A nanobody against bacterial acetolactate synthase

Our target is a bacterial acetolactate synthase, possibly just one domain of it. The site we are looking at takes in the target's residues 25 to 31 and a second stretch from 58 to 68, both mostly helical.

Target sequence: MIYKVVLIKIDHRATEATRVQGILTDFGCNIKVRLGLHEVSKEFCANDGLVVLEVEGEAALLKQMIDKLNAINYVNAQMIEM

Starting nanobody: QVQLQESGGGLVQAGGSLRLSCAASGSISSFNRVGWYRQAPGKQRELVAVILRYSTVYADSVKGRFTISRDNAKNTVYLQMDSLRPEDTAVYYCNARTADRERLSYWGQGTQVTVSS

The two are predicted to dock like this:
Amino acid sequence: MIYKVVLIKIDHRATEATRVQGILTDFGCNIKVRLGLHEVSKEFCANDGLVVLEVEGEAALLKQMIDKLNAINYVNAQMIEM
Amino acid sequence: QVQLQESGGGLVQAGGSLRLSCAASGSISSFNRVGWYRQAPGKQRELVAVILRYSTVYADSVKGRFTISRDNAKNTVYLQMDSLRPEDTAVYYCNARTADRERLSYWGQGTQVTVSS
């Protein structure tokens, strides 16, 4: 069994980090599990963190999701198969 | 239960155009994902174009030539195919999915598109 995992690092300088949620919602049929690893303070409205996804589905859709995530400044996404 | 019926396939010369239609027996507005796939002889089925909630995804091989759209009032999904090439020859299948899981996935029977050189 091969797991496909997407790691998304969101740097504290990311001013458009809310776009990440819209992308993940749009590709929700490809996401089996989502885990967020970050400190959140609503008072400061700034987050850096790590989002971990287990994903599935067609390679073309997964590539588009990753490309859209990487188009956001200070957001880095990569897929790992294990 | 939803049934999907494709139409509009046929034989066309390279450089020509075709418009495929996919009529649904139920409301397509309830689907989170609707689109078109194709399968050429001896090849795996591949994504052509899919309408998602907030975006549209095209295979790289068809970007700029194919346009997907939907008409919720007519419960129909369209694929406008322009600048057709012989490598676009395949059976084209309509697909719709109603949830985050593929267990509520519906497929049409397919329509043949043949592009002659």

Residues are numbered sequentially along each chain, without an antibody scheme. Every structure and ranking here is computed, and no affinity is measured. Each variant is built on, and compared with, the best design so far, the incumbent. The first incumbent is the starting nanobody, which has no reliable pose on the target.

1. We begin with L52H, Y54K and V57Y in CDR2, and the variant ranks worse. Neither design docks convincingly, so no contacts can tell us why.

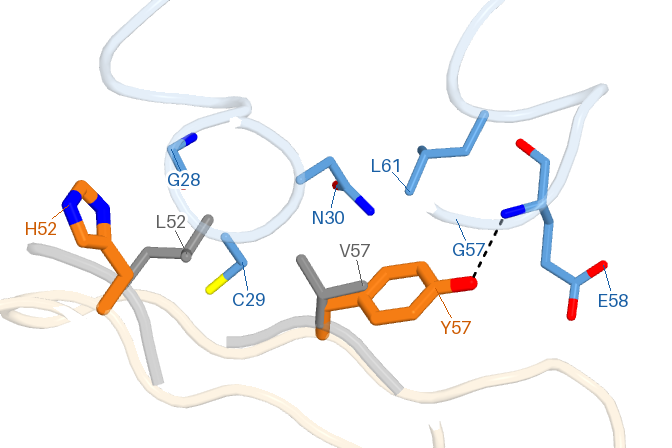
L52H and V57Y near target Cys29, Asn30 and Leu61, with the old binder laid onto the new pose; old side chains are gray, new ones orange and target residues blue. Here and below, any dashes link polar atoms that lie close in one sampled model; only those that persist from model to model count as bonds in the text.

2. S55E with V57I, again in CDR2, is predicted to impair binding. The loop gains a negative charge and a little bulk, but the placement remains too uncertain to interpret.

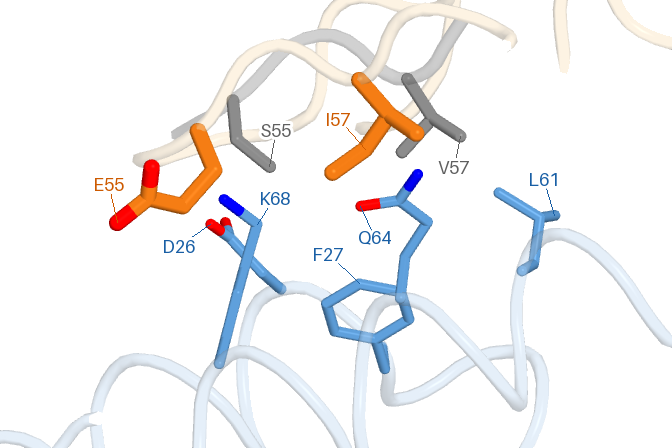
S55E and V57I with target Asp26, Phe27 and Lys68.

3. Pairing S55R with R101A in CDR3 also ranks worse. Moving a positive charge between loops yields no trustworthy pose, and we keep the starting sequence.

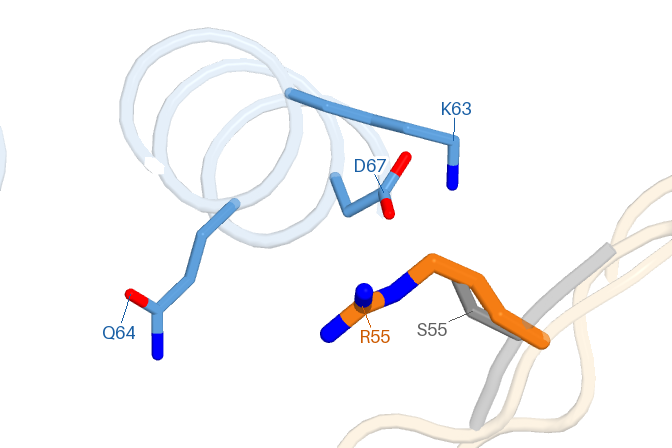
S55R with target Lys63, Gln64 and Asp67, the old binder laid onto the new pose.

4. R53I, T56I and R101E together rank better, and this variant becomes the incumbent. Now we have an interface. The binder's Ile53 rests against target Thr25 and hydrogen-bonds through its backbone to Asp26, while its Ile56 and Glu101 make no lasting contact. Ile53 is the tempting explanation, but the edits arrive together, and the other two could act indirectly.

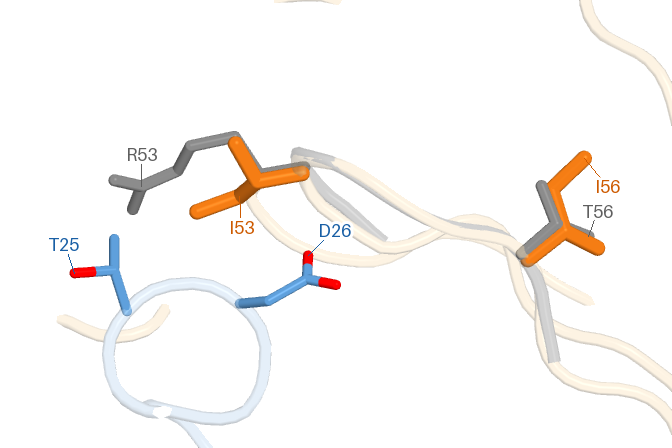
R53I and T56I with target Thr25 and Asp26.

5. The combination of L52F and T98N is expected to be a much weaker binder. In the incumbent, Leu52 lies against target Asp26 and Phe27, whereas Thr98 in CDR3 only grazes Cys29. The variant has no dependable pose, perhaps because a rigid ring cannot fit where the leucine sits.

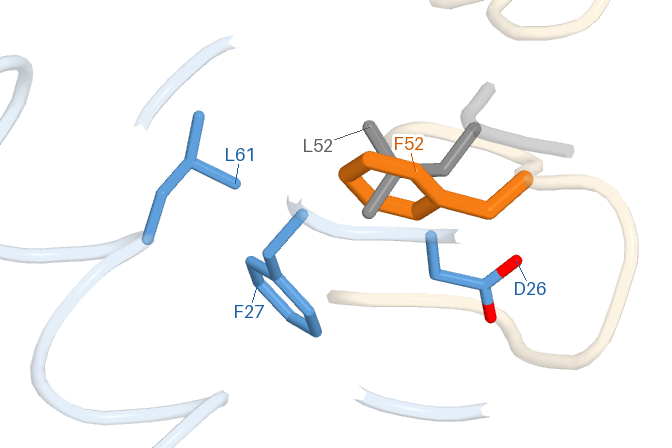
L52F with target Asp26, Phe27 and Leu61.

6. On its own, I53N is predicted to diminish binding sharply. The pose with isoleucine against target Thr25 no longer holds. Asparagine could offer the same backbone hydrogen bond to Asp26, so we can infer that the branched, nonpolar side chain itself matters.

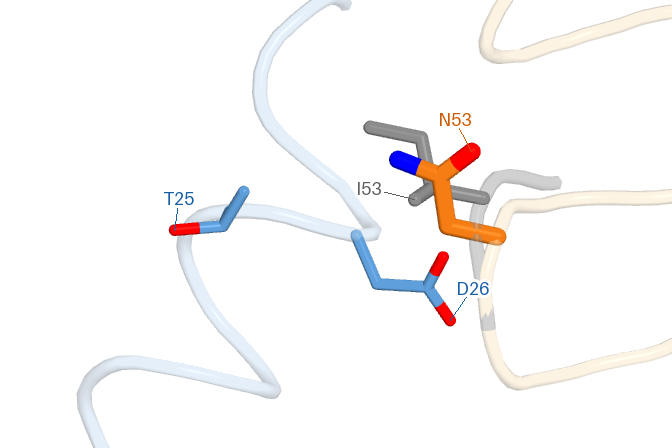
I53N with target Thr25 and Asp26.

7. With L52R and Y54H, the design ranks far worse. The incumbent's Leu52 and Tyr54 cover target Thr25, Asp26 and Phe27 between them, and their replacements leave no credible complex. Burying arginine's charge beside Phe27 would plausibly be costly, though the histidine may share the blame.

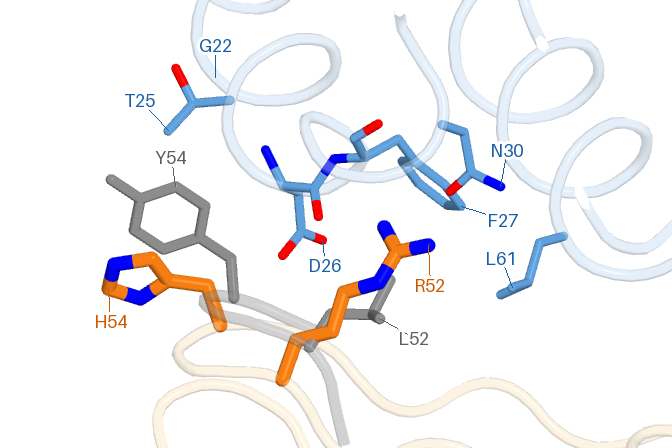
L52R and Y54H overlaid on the incumbent's pose, with target Thr25, Asp26 and Phe27.

8. Y54L plus V57I ranks about the same, so the incumbent stays. Leu54 keeps the backbone bond to target Asp26 and touches Gly22 instead of Thr25. Ile57, like the valine, meets target Phe27, Leu61 and Gln64. Elsewhere, the binder's Arg33 trades a hydrogen bond to Asn30 for a salt bridge with Glu58. Both edited positions seem to tolerate another hydrophobic residue, unless their effects cancel.

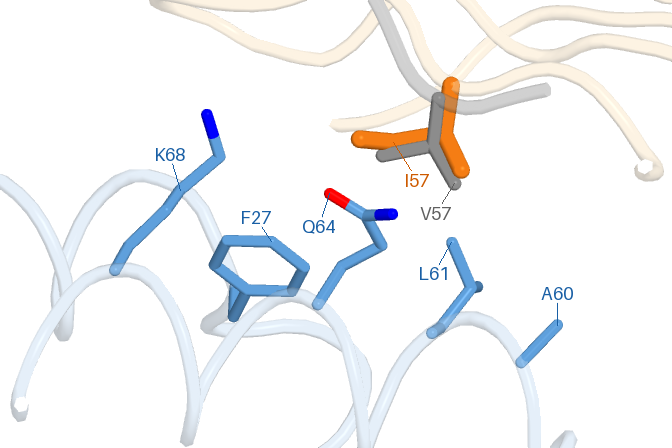
V57I with target Phe27, Leu61 and Gln64.

9. The single CDR3 edit R103F is predicted to impair binding severely. Arg103 donates hydrogen bonds to the target backbone at Cys29 and Ile31 and forms a salt bridge with target Glu56. Phenylalanine can do neither, which likely explains why the pose becomes unreliable.

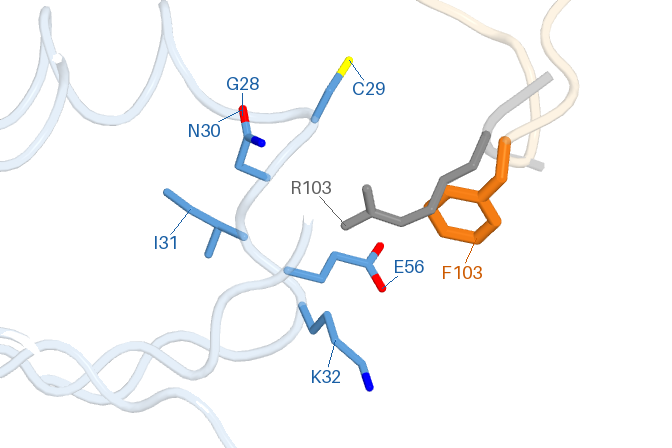
R103F overlaid on the incumbent's pose, with target Cys29, Ile31 and Glu56.

10. R33K in CDR1, together with V57D, ranks much worse. The incumbent's Arg33 contacts target Cys29 and Asn30, and its Val57 nestles against Phe27 and Leu61. No convincing pose survives. A carboxylate should suit that greasy patch poorly, although we cannot separate its effect from the lysine's.

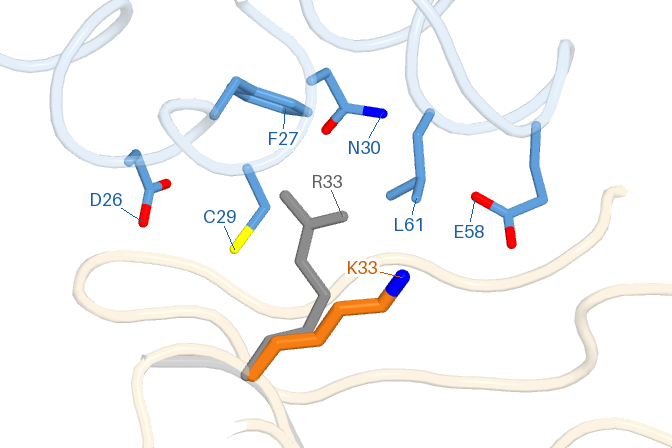
R33K overlaid on the incumbent's pose, with target Cys29, Asn30 and Glu58.

11. Y54I and S105N are predicted to boost binding greatly, and both are carried forward. Ile54 keeps the packing and backbone bond at target Asp26 while giving up the tyrosine's contact with Thr25. Position 105 stays off the target before and after. The binder's Ile53 now also leans on Asp26, its Ala99 reaches Gly28, and its Arg33 switches from Asn30 to Glu58. A compact residue at 54 may help the loop settle, but similar shifts appear in variant 8 with no gain, so the contacts leave the size of this effect unexplained.

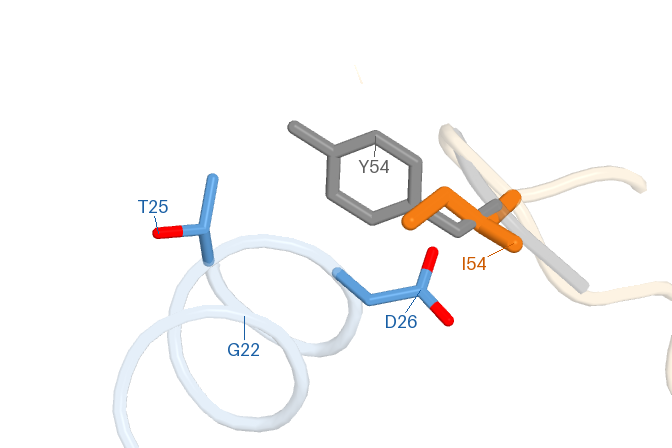
Y54I with target Gly22, Thr25 and Asp26.

12. R33Q alone gives what is expected to be a stronger binder, our new incumbent. Arg33 touches target Cys29 and Leu61 and pairs with Glu58; glutamine keeps Cys29 and hydrogen-bonds to Asn30. Notice that the binder's Arg97 takes over the salt bridge to Glu58, while Arg103 regains a bond to the Cys29 backbone. A shorter, neutral residue may leave these arginines more room.

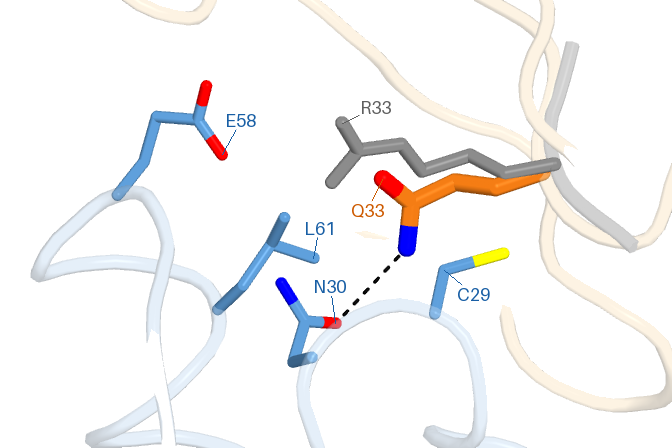
R33Q with target Cys29, Asn30 and Glu58.

13. I54V, S55T and R97K are together predicted to improve binding, and we keep all three. Val54 holds target Asp26 as the isoleucine does. Thr55 preserves the serine's backbone and side-chain hydrogen bonds to Asp26 and, with its extra methyl, now packs against Phe27 and Lys68. The binder's Val50 also reaches Leu61. Lys97 merely brushes target Cys29 and drops the Glu58 salt bridge; the Gln33 bond to Asn30 and the Arg103 bridge to Glu56 go too. Added packing may outweigh these losses, but no single edit can claim the credit.

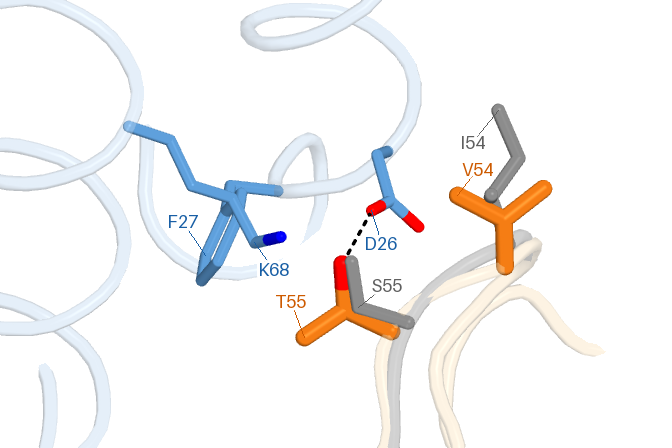
I54V and S55T with target Asp26, Phe27 and Lys68.

14. A variant carrying N32R, L52I and V57Q ranks far worse. In the incumbent, Asn32 of CDR1 touches target Cys29, while Leu52 and Val57 flank Leu61. Changing the shape of one hydrophobic residue and making the other polar could spoil that fit, as could the long arginine. With no reliable pose, we cannot tell which.

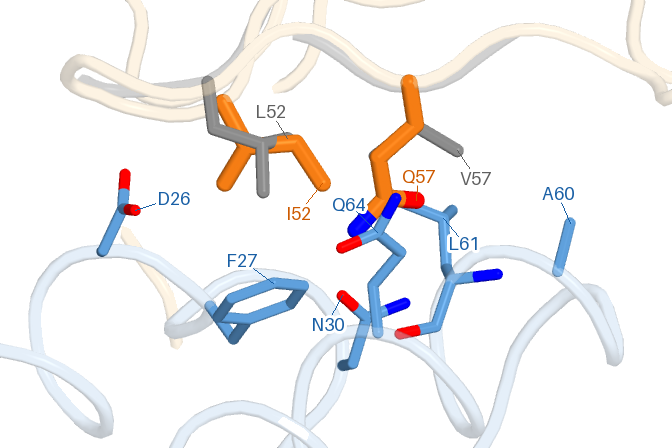
L52I and V57Q overlaid on the incumbent's pose, with target Phe27, Leu61 and Gln64.

15. V54L, A99Q and R103H are predicted to diminish binding substantially. Leu54 retains the contacts with target Asp26, and Gln99 stays against Gly28 and Cys29, even adding a hydrogen bond to the Cys29 backbone. But His103 loses the arginine's bonds to the backbone of Gly28 and Ile31. Histidine is probably too short to reach, the likeliest cause among the three edits.

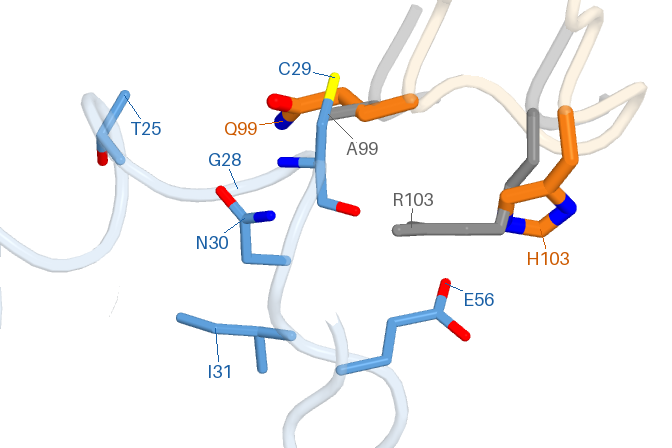
A99Q and R103H with target Gly28, Cys29 and Ile31.

16. With L52D, T55S and A99G, we expect a far weaker binder. The edits put a negative charge beside target Asp26 and Phe27, and strip methyl groups from residues that pack on Phe27 and Lys68 or on Gly28 and Cys29. Any of these might account for the loss of a dependable pose.

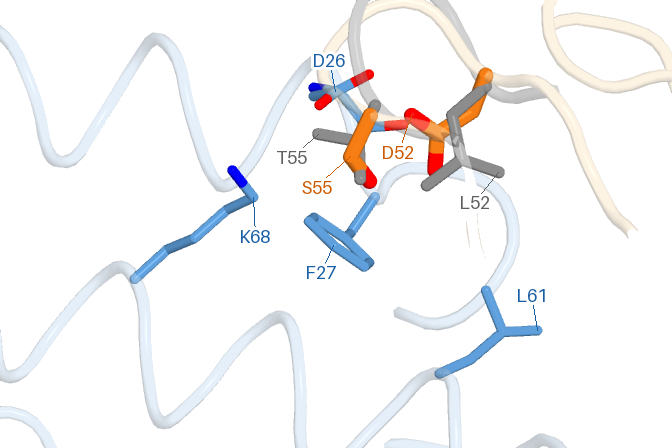
L52D and T55S overlaid on the incumbent's pose, with target Asp26, Phe27 and Leu61.

17. L52F, this time by itself, ranks far worse. Leucine fits among target Asp26, Phe27 and Leu61, and phenylalanine leaves the placement uncertain. Both are hydrophobic, so size and shape appear to matter here as well.

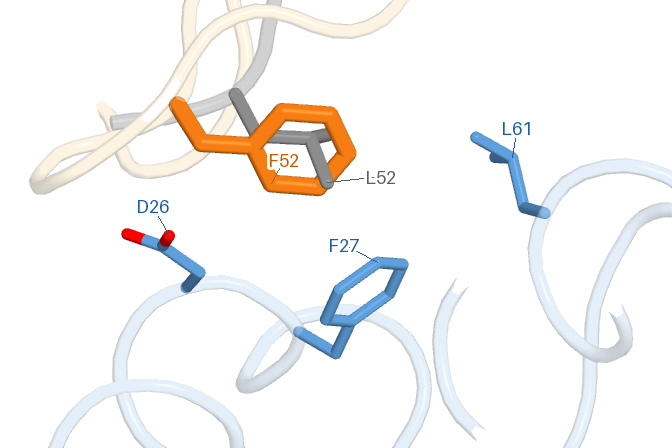
L52F with target Asp26, Phe27 and Leu61.

18. N32E, V54Y and R103N are predicted to impair binding badly. Glu32 scarcely reaches target Cys29, Tyr54 keeps the Asp26 contacts, and Asn103 loses hold of the target backbone. The binder's Gln33 regains its bond to Asn30, but Tyr37 loses one to Glu58, Val50 leaves Leu61 and Thr55 leaves Phe27. The result fits a need for arginine at 103, though the other edits may contribute.

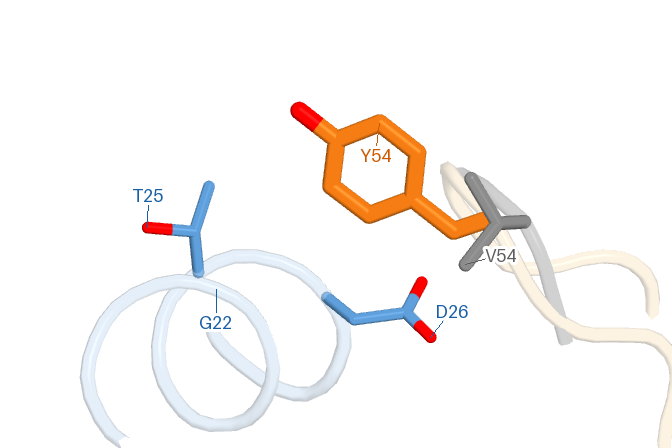
V54Y with target Gly22, Thr25 and Asp26.

The best design overall is variant 13, which ranks far better than the start and has a confidently predicted interface. It carries R33Q, R53I, Y54V, S55T, T56I, R97K, R101E and S105N.

Final nanobody: QVQLQESGGGLVQAGGSLRLSCAASGSISSFNQVGWYRQAPGKQRELVAVILIVTIVYADSVKGRFTISRDNAKNTVYLQMDSLRPEDTAVYYCNAKTADEERLNYWGQGTQVTVSS

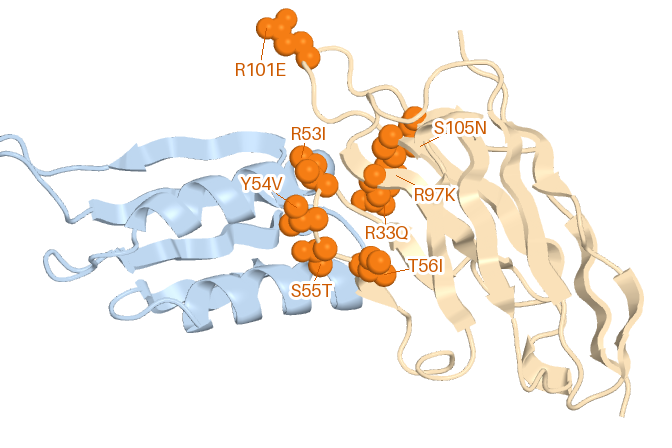
The final complex, with the target pale blue, the binder pale orange and side chains that differ from the start as orange spheres.

So what does this target want? The predictions favor a CDR2 that grips target Asp26 through backbone hydrogen bonds from binder positions 53 to 55. They favor isoleucine at 53 against Thr25, a compact branched residue at 54, and threonine at 55 for both hydrogen bonding and packing. The target's Phe27 and Leu61 patch is best served by leucine at 52 and valine or isoleucine at 57, supported by the binder's Val50 and framework Leu47, with Tyr37 bonding to target Glu58.

Around target Gly28 to Ile31, the predictions favor glutamine over arginine at binder position 33 and, most clearly, arginine at 103 to reach the backbone; the binder's Asn32 and Ala99 complete the packing. Avoid phenylalanine at 52, asparagine at 53 and replacing Arg103. Polar or charged residues at 52 and 57 also look unfavorable, although we see them only alongside other edits.